# Designing a minibinder against a helix-turn-helix domain protein

The target was a helix-turn-helix domain protein from Xanthomonadales.

Target sequence: MSALSIRIRKARLSARLSQAELARRVGVKRSAVTQWEHPFGTTPNMHHLLQIAVEAGVSAEWLATARGAMRPDAGDATGAERGEHAHDEAESDLLMRFRRLPAQKRRIALRILDALAG

Starting binder sequence: PSEIEKKVEELFSLFKELVEGDEEAEELLEDHMEEYERYGKPSPEELPEFFMERFYDVIMALN

Co-folded model of the target and the binder:
């Protein structure tokens, strides 16, 4: 299983984003991204991890767990190879459920992610 | 309790708020809490992954 720091760097580079640009989109300082990509650096909270997945256009499941494809179909935005419910679809379903939460529950979900970061 | 145990209590309290009013998600959270209490507790290094996986499950369970 590849390290989370390696997956974050790979996701960012695959989206052709600089560390500064990813930081701007996620709402953190560039140094935070540098630390996230450092093998002995800090770990992003899950709120930031979900934001990284959205901004880099990668599967949240792959980013978080290393399981599945980084992007289900790099050359085909809608299709999985032969499967239904590709990781891209799972990521979309997670985001859709998150966005459909009442605002109060969305804020609680973000607080959980912040608490996981320490 | 240790700093880690305080963090775990905070997380479960937040999860309870998240699932409030959704019977299936409440049941799922109770299962997660029993898992934590009754089985070998995750090490400090395992806790982020433990909660991240359960967070995902809870979000997918909410209506």
């Amino acid at each position: 299983m590849s390290a989370l720091s390696i997956r974050i760097r790979k996701a960012r580079l695959s989206a052709r984003l600089s560390q500064a640009e990813l930081a701007r989109r996620v709402g953190v300082k560039r140094s935070a991204v540098t630390q996230w990509e450092h093998p002995f650096g800090t770990t992003p909270n899950m709120h930031h991890l979900l934001q990284i997945a959205v901004e880099a256009g990668v599967s949240a499941e792959w980013l978080a767990t290393a399981r599945g494809a980084m992007r289900p179909d790099a050359g085909d935005a809608t299709g999985a190879e032969r499967g239904e419910h590709a990781h891209d679809e799972a990521e979309s379903d997670l985001l859709m459920r998150f966005r459909r939460l009442p605002a109060q529950k969305r804020r609680i979900a973000l607080r959980i992610l912040d608490a996981l970061a320490g | 309790p240790s700093e880690i145990e305080k963090k775990v209590e905070e997380l479960f309290s937040l999860f309870k708020e998240l699932v409030e009013g959704d019977e299936e998600a409440e049941e799922l959270l109770e299962d997660h809490m029993e898992e934590y209490e009754r089985y070998g507790k995750p090490s400090p290094e395992e806790l982020p992954e433990f909660f991240m996986e359960r967070f995902y499950d809870v979000i997918m369970a909410l209506n």

All structures and outcomes described here were computed, and none was measured experimentally.

## 1. L11M

Predicted binding by the L11M variant trailed that of the current lead, the starting design. Leu11, in binder helix 1, had packed against target Ile112, Ala115 and Leu116, whereas the variant could not be placed reliably. Flexible methionine may have fitted this nonpolar patch less well than branched leucine, which was kept.

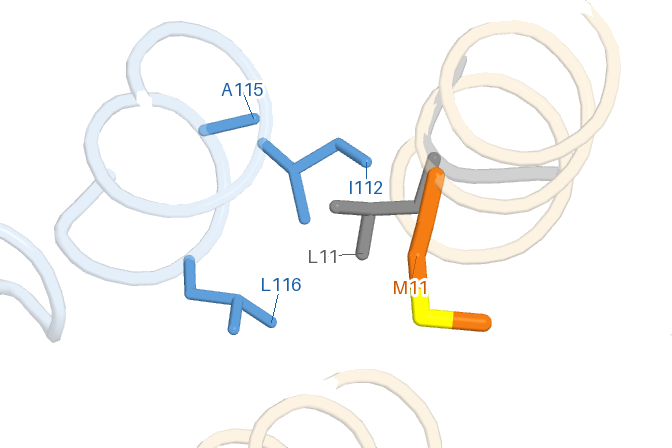
L11M is overlaid on the earlier pose, with the old side chain gray, the new one orange, and target Ile112, Ala115 and Leu116 blue. In every panel, a dashed line is a polar contact in that particular model; only those that persist from model to model count as bonds in the text.

## 2. E53D

With E53D, predicted affinity stayed near that of the current lead. Glu53, in binder helix 3, had no consistent partner, while the shorter aspartate formed a salt bridge with target Arg9. Other contacts appeared elsewhere, though binder Leu14 lost target Ile108. The exchange brought no clear benefit and was not adopted.

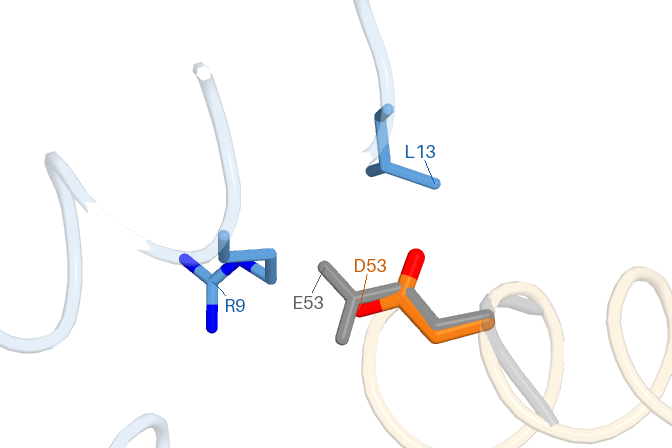
E53D is shown near target Arg9 and Leu13, with the old binder overlaid on the new pose.

## 3. L14F

Given L14F, binding was expected to be greatly diminished. Leu14, in binder helix 1, had nestled against target Ile108, Arg111 and Ile112. Phenylalanine yielded no dependable complex, perhaps because its ring was too bulky for that space. Leucine stayed.

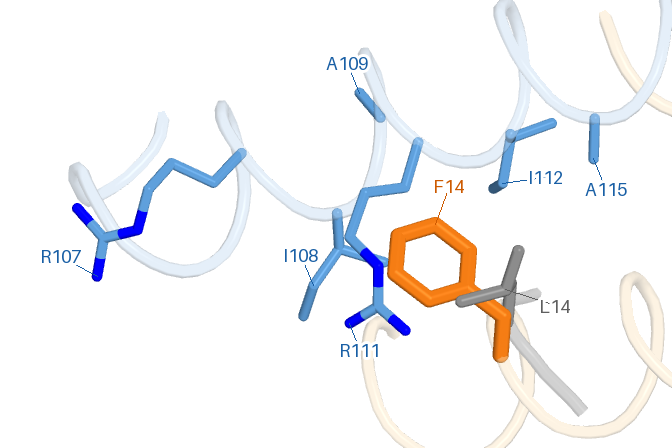
L14F is overlaid on the earlier pose near target Ile108, Arg111 and Ile112.

## 4. F55M

Modelled binding by the F55M variant fell below that of the current lead. Phe55, in binder helix 3, had covered target Ala109, Ile112 and Leu113. Methionine left the binder's placement uncertain, suggesting that nonpolar character alone could not replace the phenyl ring's shape. The change was dropped.

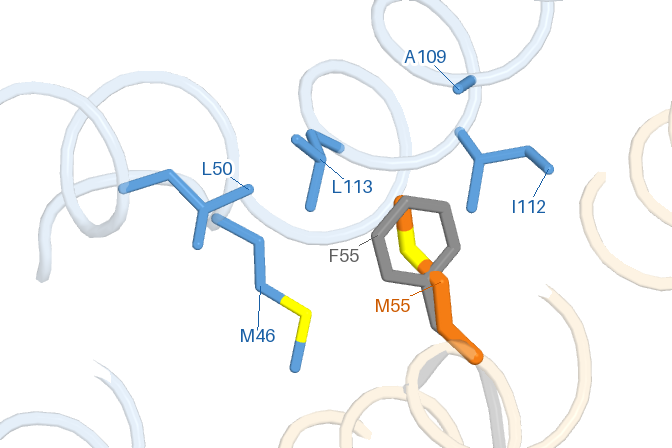
F55M is overlaid on the earlier pose near target Ala109, Ile112 and Leu113.

## 5. L62Y

With L62Y, predicted affinity diminished against the current lead. Leu62, in the binder's terminal loop, had touched target Leu101 and made a backbone hydrogen bond to target Arg97. No reliable arrangement emerged with tyrosine, whose bulk may have been hard to accommodate. Leucine was retained.

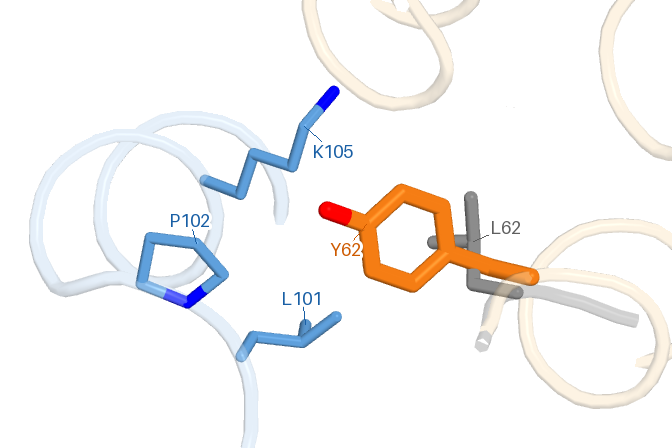
L62Y is overlaid on the earlier pose near target Leu101, Pro102 and Lys105.

## 6. I59M

Given I59M, binding was expected to improve. Ile59, in binder helix 3, had reached only Leu94 of the target; methionine also reached its Arg97, Phe98 and Leu101. The longer, unbranched chain probably filled space that isoleucine could not. This variant became the current lead.

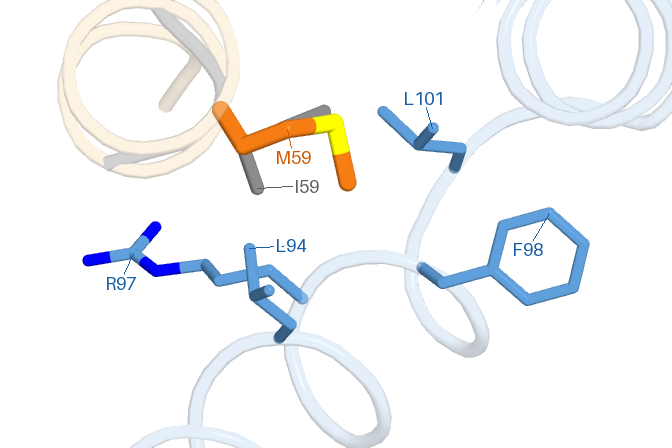
I59M is shown near target Leu94, Arg97, Phe98 and Leu101, with the old binder overlaid on the new pose.

## 7. F50Y

Predicted binding by the F50Y variant resembled that of the current lead. Neither ring engaged the target consistently from this site in binder helix 3. Polar contacts appeared elsewhere, including salt bridges to target Arg30, without an evident advantage. Phenylalanine remained.

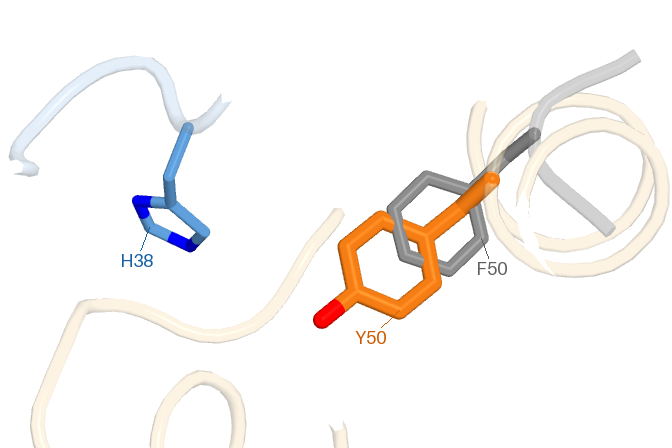
F50Y is shown with target His38.

## 8. Y56L

With Y56L, computed affinity declined from that of the current lead. Tyr56, in binder helix 3, had hydrogen-bonded to the backbone of target Arg16 and rested against target Ser18 and Leu94. Leucine kept only the Leu94 contact, and new salt bridges elsewhere apparently did not compensate. Tyrosine stayed.

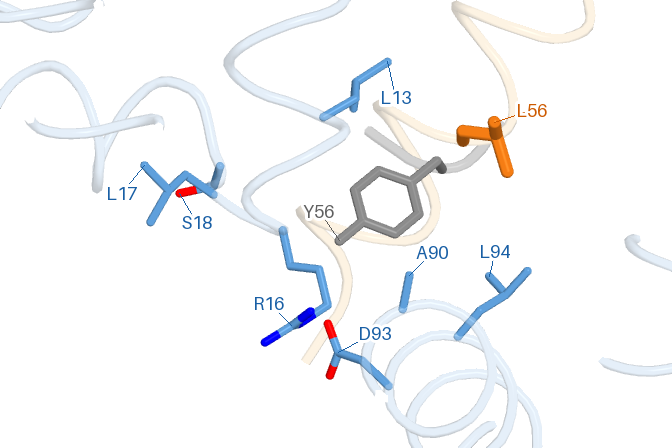
Y56L is shown with target Arg16, Ser18 and Leu94.

## 9. F15L

Given F15L, weaker binding was expected. Both side chains met target Ile112 from binder helix 1, but binder Lys7 and Leu11 lost packing against target Ala115, and Leu11 also lost target Leu116. Despite gains elsewhere, the smaller residue may have seated the helix less well. It was not kept.

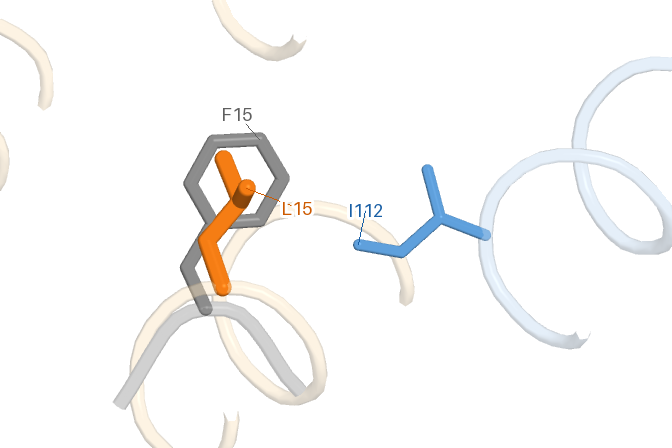
F15L is shown with target Ile112.

## 10. F15A

Predicted binding by the F15A variant fell far behind that of the current lead. Alanine removed the ring that had met target Ile112, and no trustworthy complex resulted. Together with the milder loss for leucine, this suggested that binder position 15 needed bulk. Phenylalanine was retained.

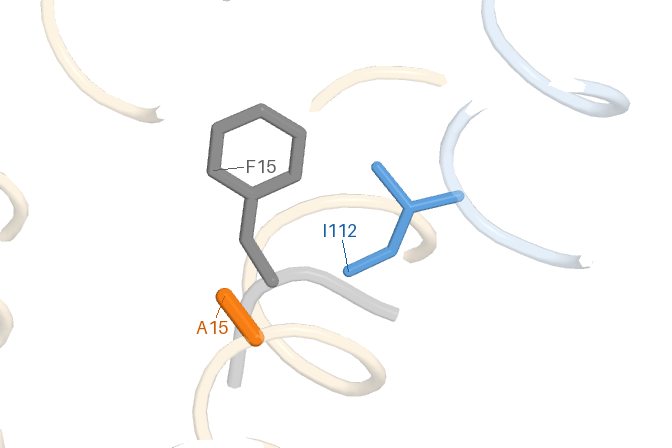
F15A is shown with target Ile112.

## 11. F55H

With F55H, predicted affinity dropped sharply against the current lead. The variant could not be positioned with confidence. Histidine's smaller, polar ring probably suited target Ala109, Ile112 and Leu113 poorly compared with binder Phe55, which stayed.

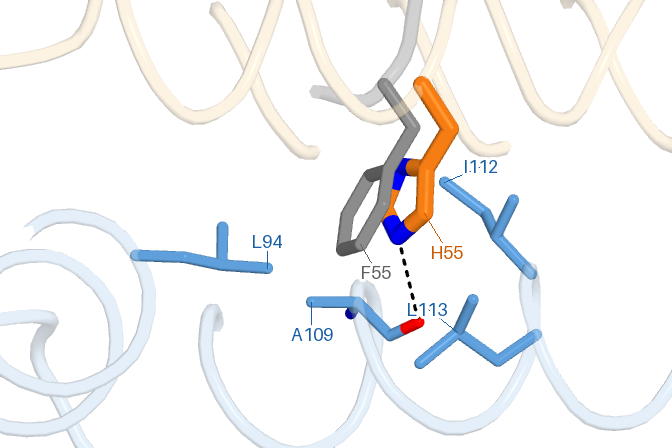
F55H is shown with target Leu94, Ala109, Ile112 and Leu113.

## 12. Y56Q

Given Y56Q, binding was expected to diminish. Glutamine only grazed target Leu94 and lacked tyrosine's contacts with target Arg16 and Ser18. Since neither leucine nor glutamine had sufficed, binder position 56 seemed to benefit from a ring and a distant hydroxyl together. The change was discarded.

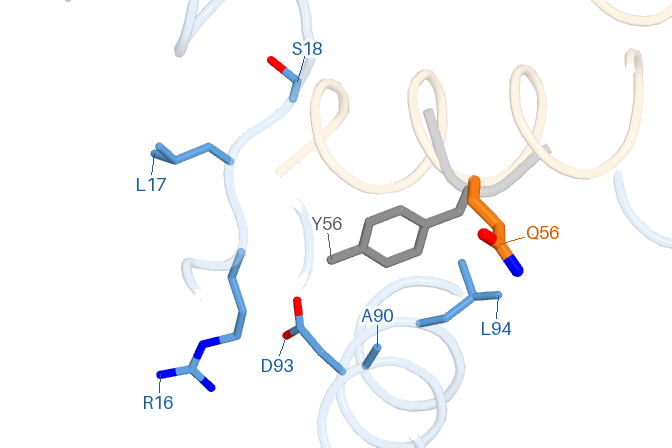
Y56Q is shown with target Arg16, Ser18 and Leu94.

## 13. H32I

Modelled binding by the H32I variant was similar to that of the current lead. His32, in binder helix 2, had merely brushed target Gln19, and isoleucine found no lasting partner, so little appeared to be at stake. Histidine remained.

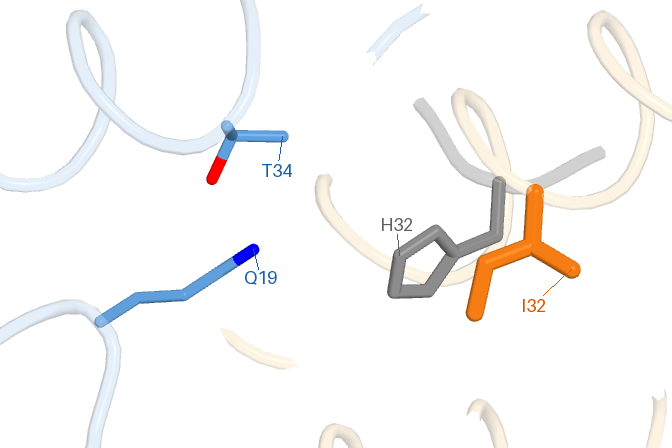
H32I is shown with target Gln19 and Thr34.

## 14. E17A

With E17A, predicted affinity fell far below that of the current lead. Glu17, in binder helix 1, had leaned on target Ile108, and alanine left no convincing placement. That contact alone hardly explained so large a loss, although attraction to nearby target Arg111 may have mattered. Glutamate was kept.

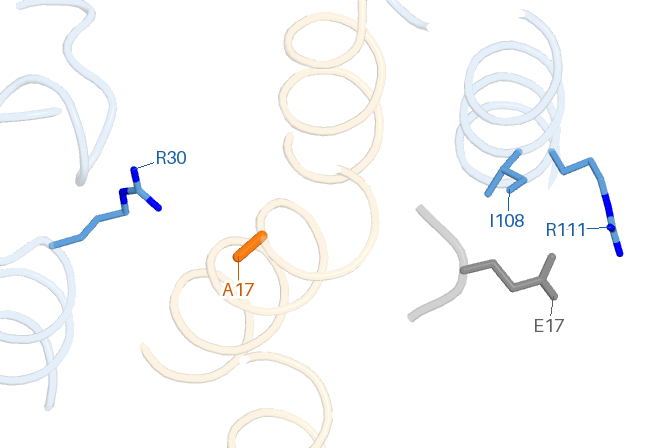
E17A is overlaid on the earlier pose near target Arg30, Ile108 and Arg111.

## 15. E35L

Given E35L, stronger binding was expected. Glu35, in binder helix 2, had formed a salt bridge with target Arg9. Leucine instead packed against target Thr34, Gln35 and His38, with a backbone hydrogen bond to His38. Binder Leu28 and Asp31 also engaged target Arg30, and binder Glu17 paired with target Arg111. Trading a charge for nonpolar surface may have seated helix 2 more closely. This variant became the current lead.

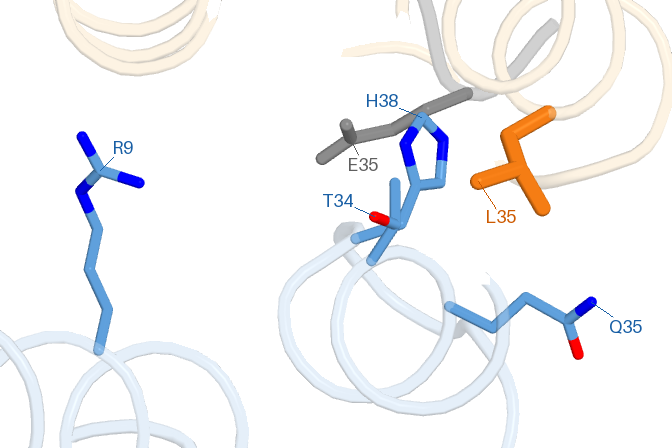
E35L is shown with target Arg9, Thr34, Gln35 and His38.

## 16. F55W

Predicted binding by the F55W variant trailed that of the current lead. Tryptophan met target Leu94 as well as phenylalanine's partners, and hydrogen-bonded to the backbone of target Ala109. Some packing was gained elsewhere, but binder Glu17 lost its salt bridge, and binder Leu35 lost target Thr34 and its hydrogen bond to target His38. The larger ring may have shifted the binder, and it was not adopted.

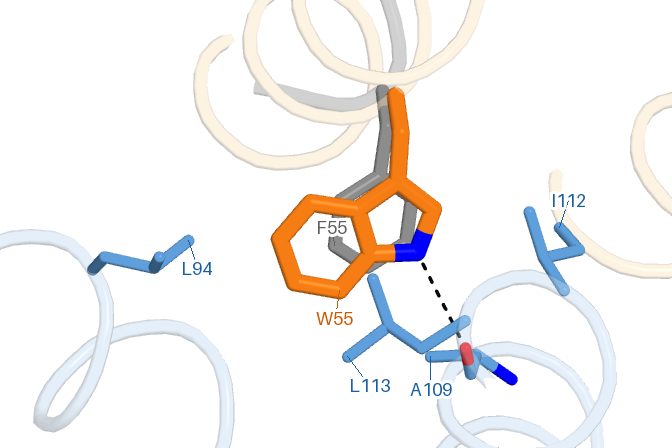
F55W is shown with target Leu94, Ala109, Ile112 and Leu113.

## 17. G40P

With G40P, predicted affinity improved over the current lead. Gly40, in a binder loop, had only skimmed target His38, Pro39 and Phe40. Proline packed against target Phe40, as did neighboring binder Tyr39. The proline ring probably added nonpolar surface while stiffening the loop. The change was carried forward.

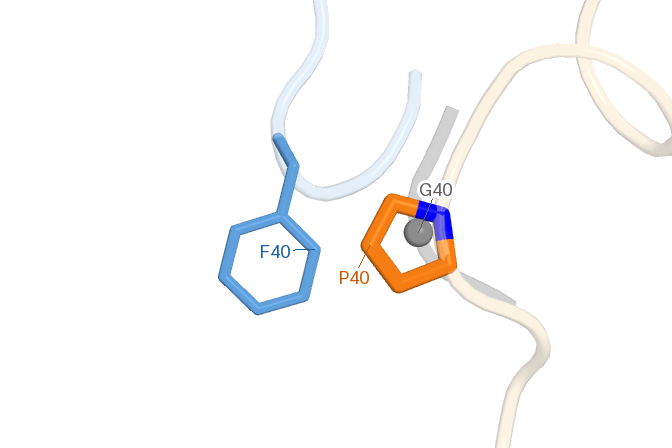
G40P is shown with target Phe40.

## What the predictions favored

The best design was I59M+E35L+G40P, with a confidently modelled interface and far better predicted binding than the start.

Final sequence: PSEIEKKVEELFSLFKELVEGDEEAEELLEDHMELYERYPKPSPEELPEFFMERFYDVMMALN

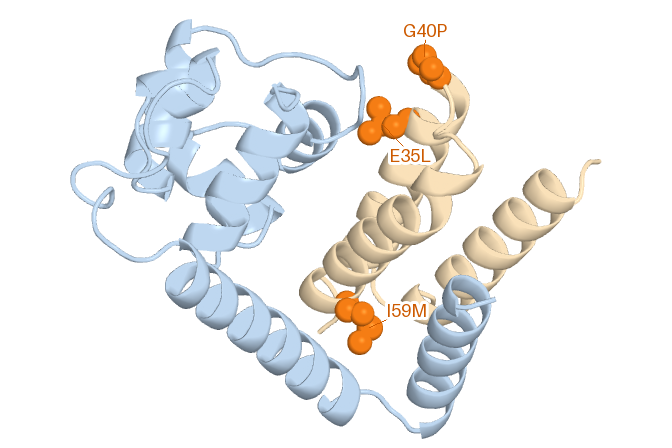
The final complex is shown with the target pale blue, the binder pale orange, and side chains that differ from the start as orange spheres.

The predictions favored a closely fitted nonpolar core against target Ile108 to Leu116, with leucine at binder positions 11 and 14 and phenylalanine at 15 and 55. Around it, they preferred the binder's Glu17, Tyr56 and Leu62 to the replacements tried. Gains came from a long, flexible side chain at binder position 59 reaching target Phe98 and Leu101, leucine at 35 beside target Thr34 and His38, and proline at 40 against target Phe40.

They disfavored enlarging binder positions 14 or 62, swapping in methionine at 11, shrinking 15, truncating the glutamate at 17, removing the ring at 56, or making 55 more flexible, more polar or larger. Extra salt bridges alone were no dependable gain; the favored changes extended packing while leaving the core residues in place.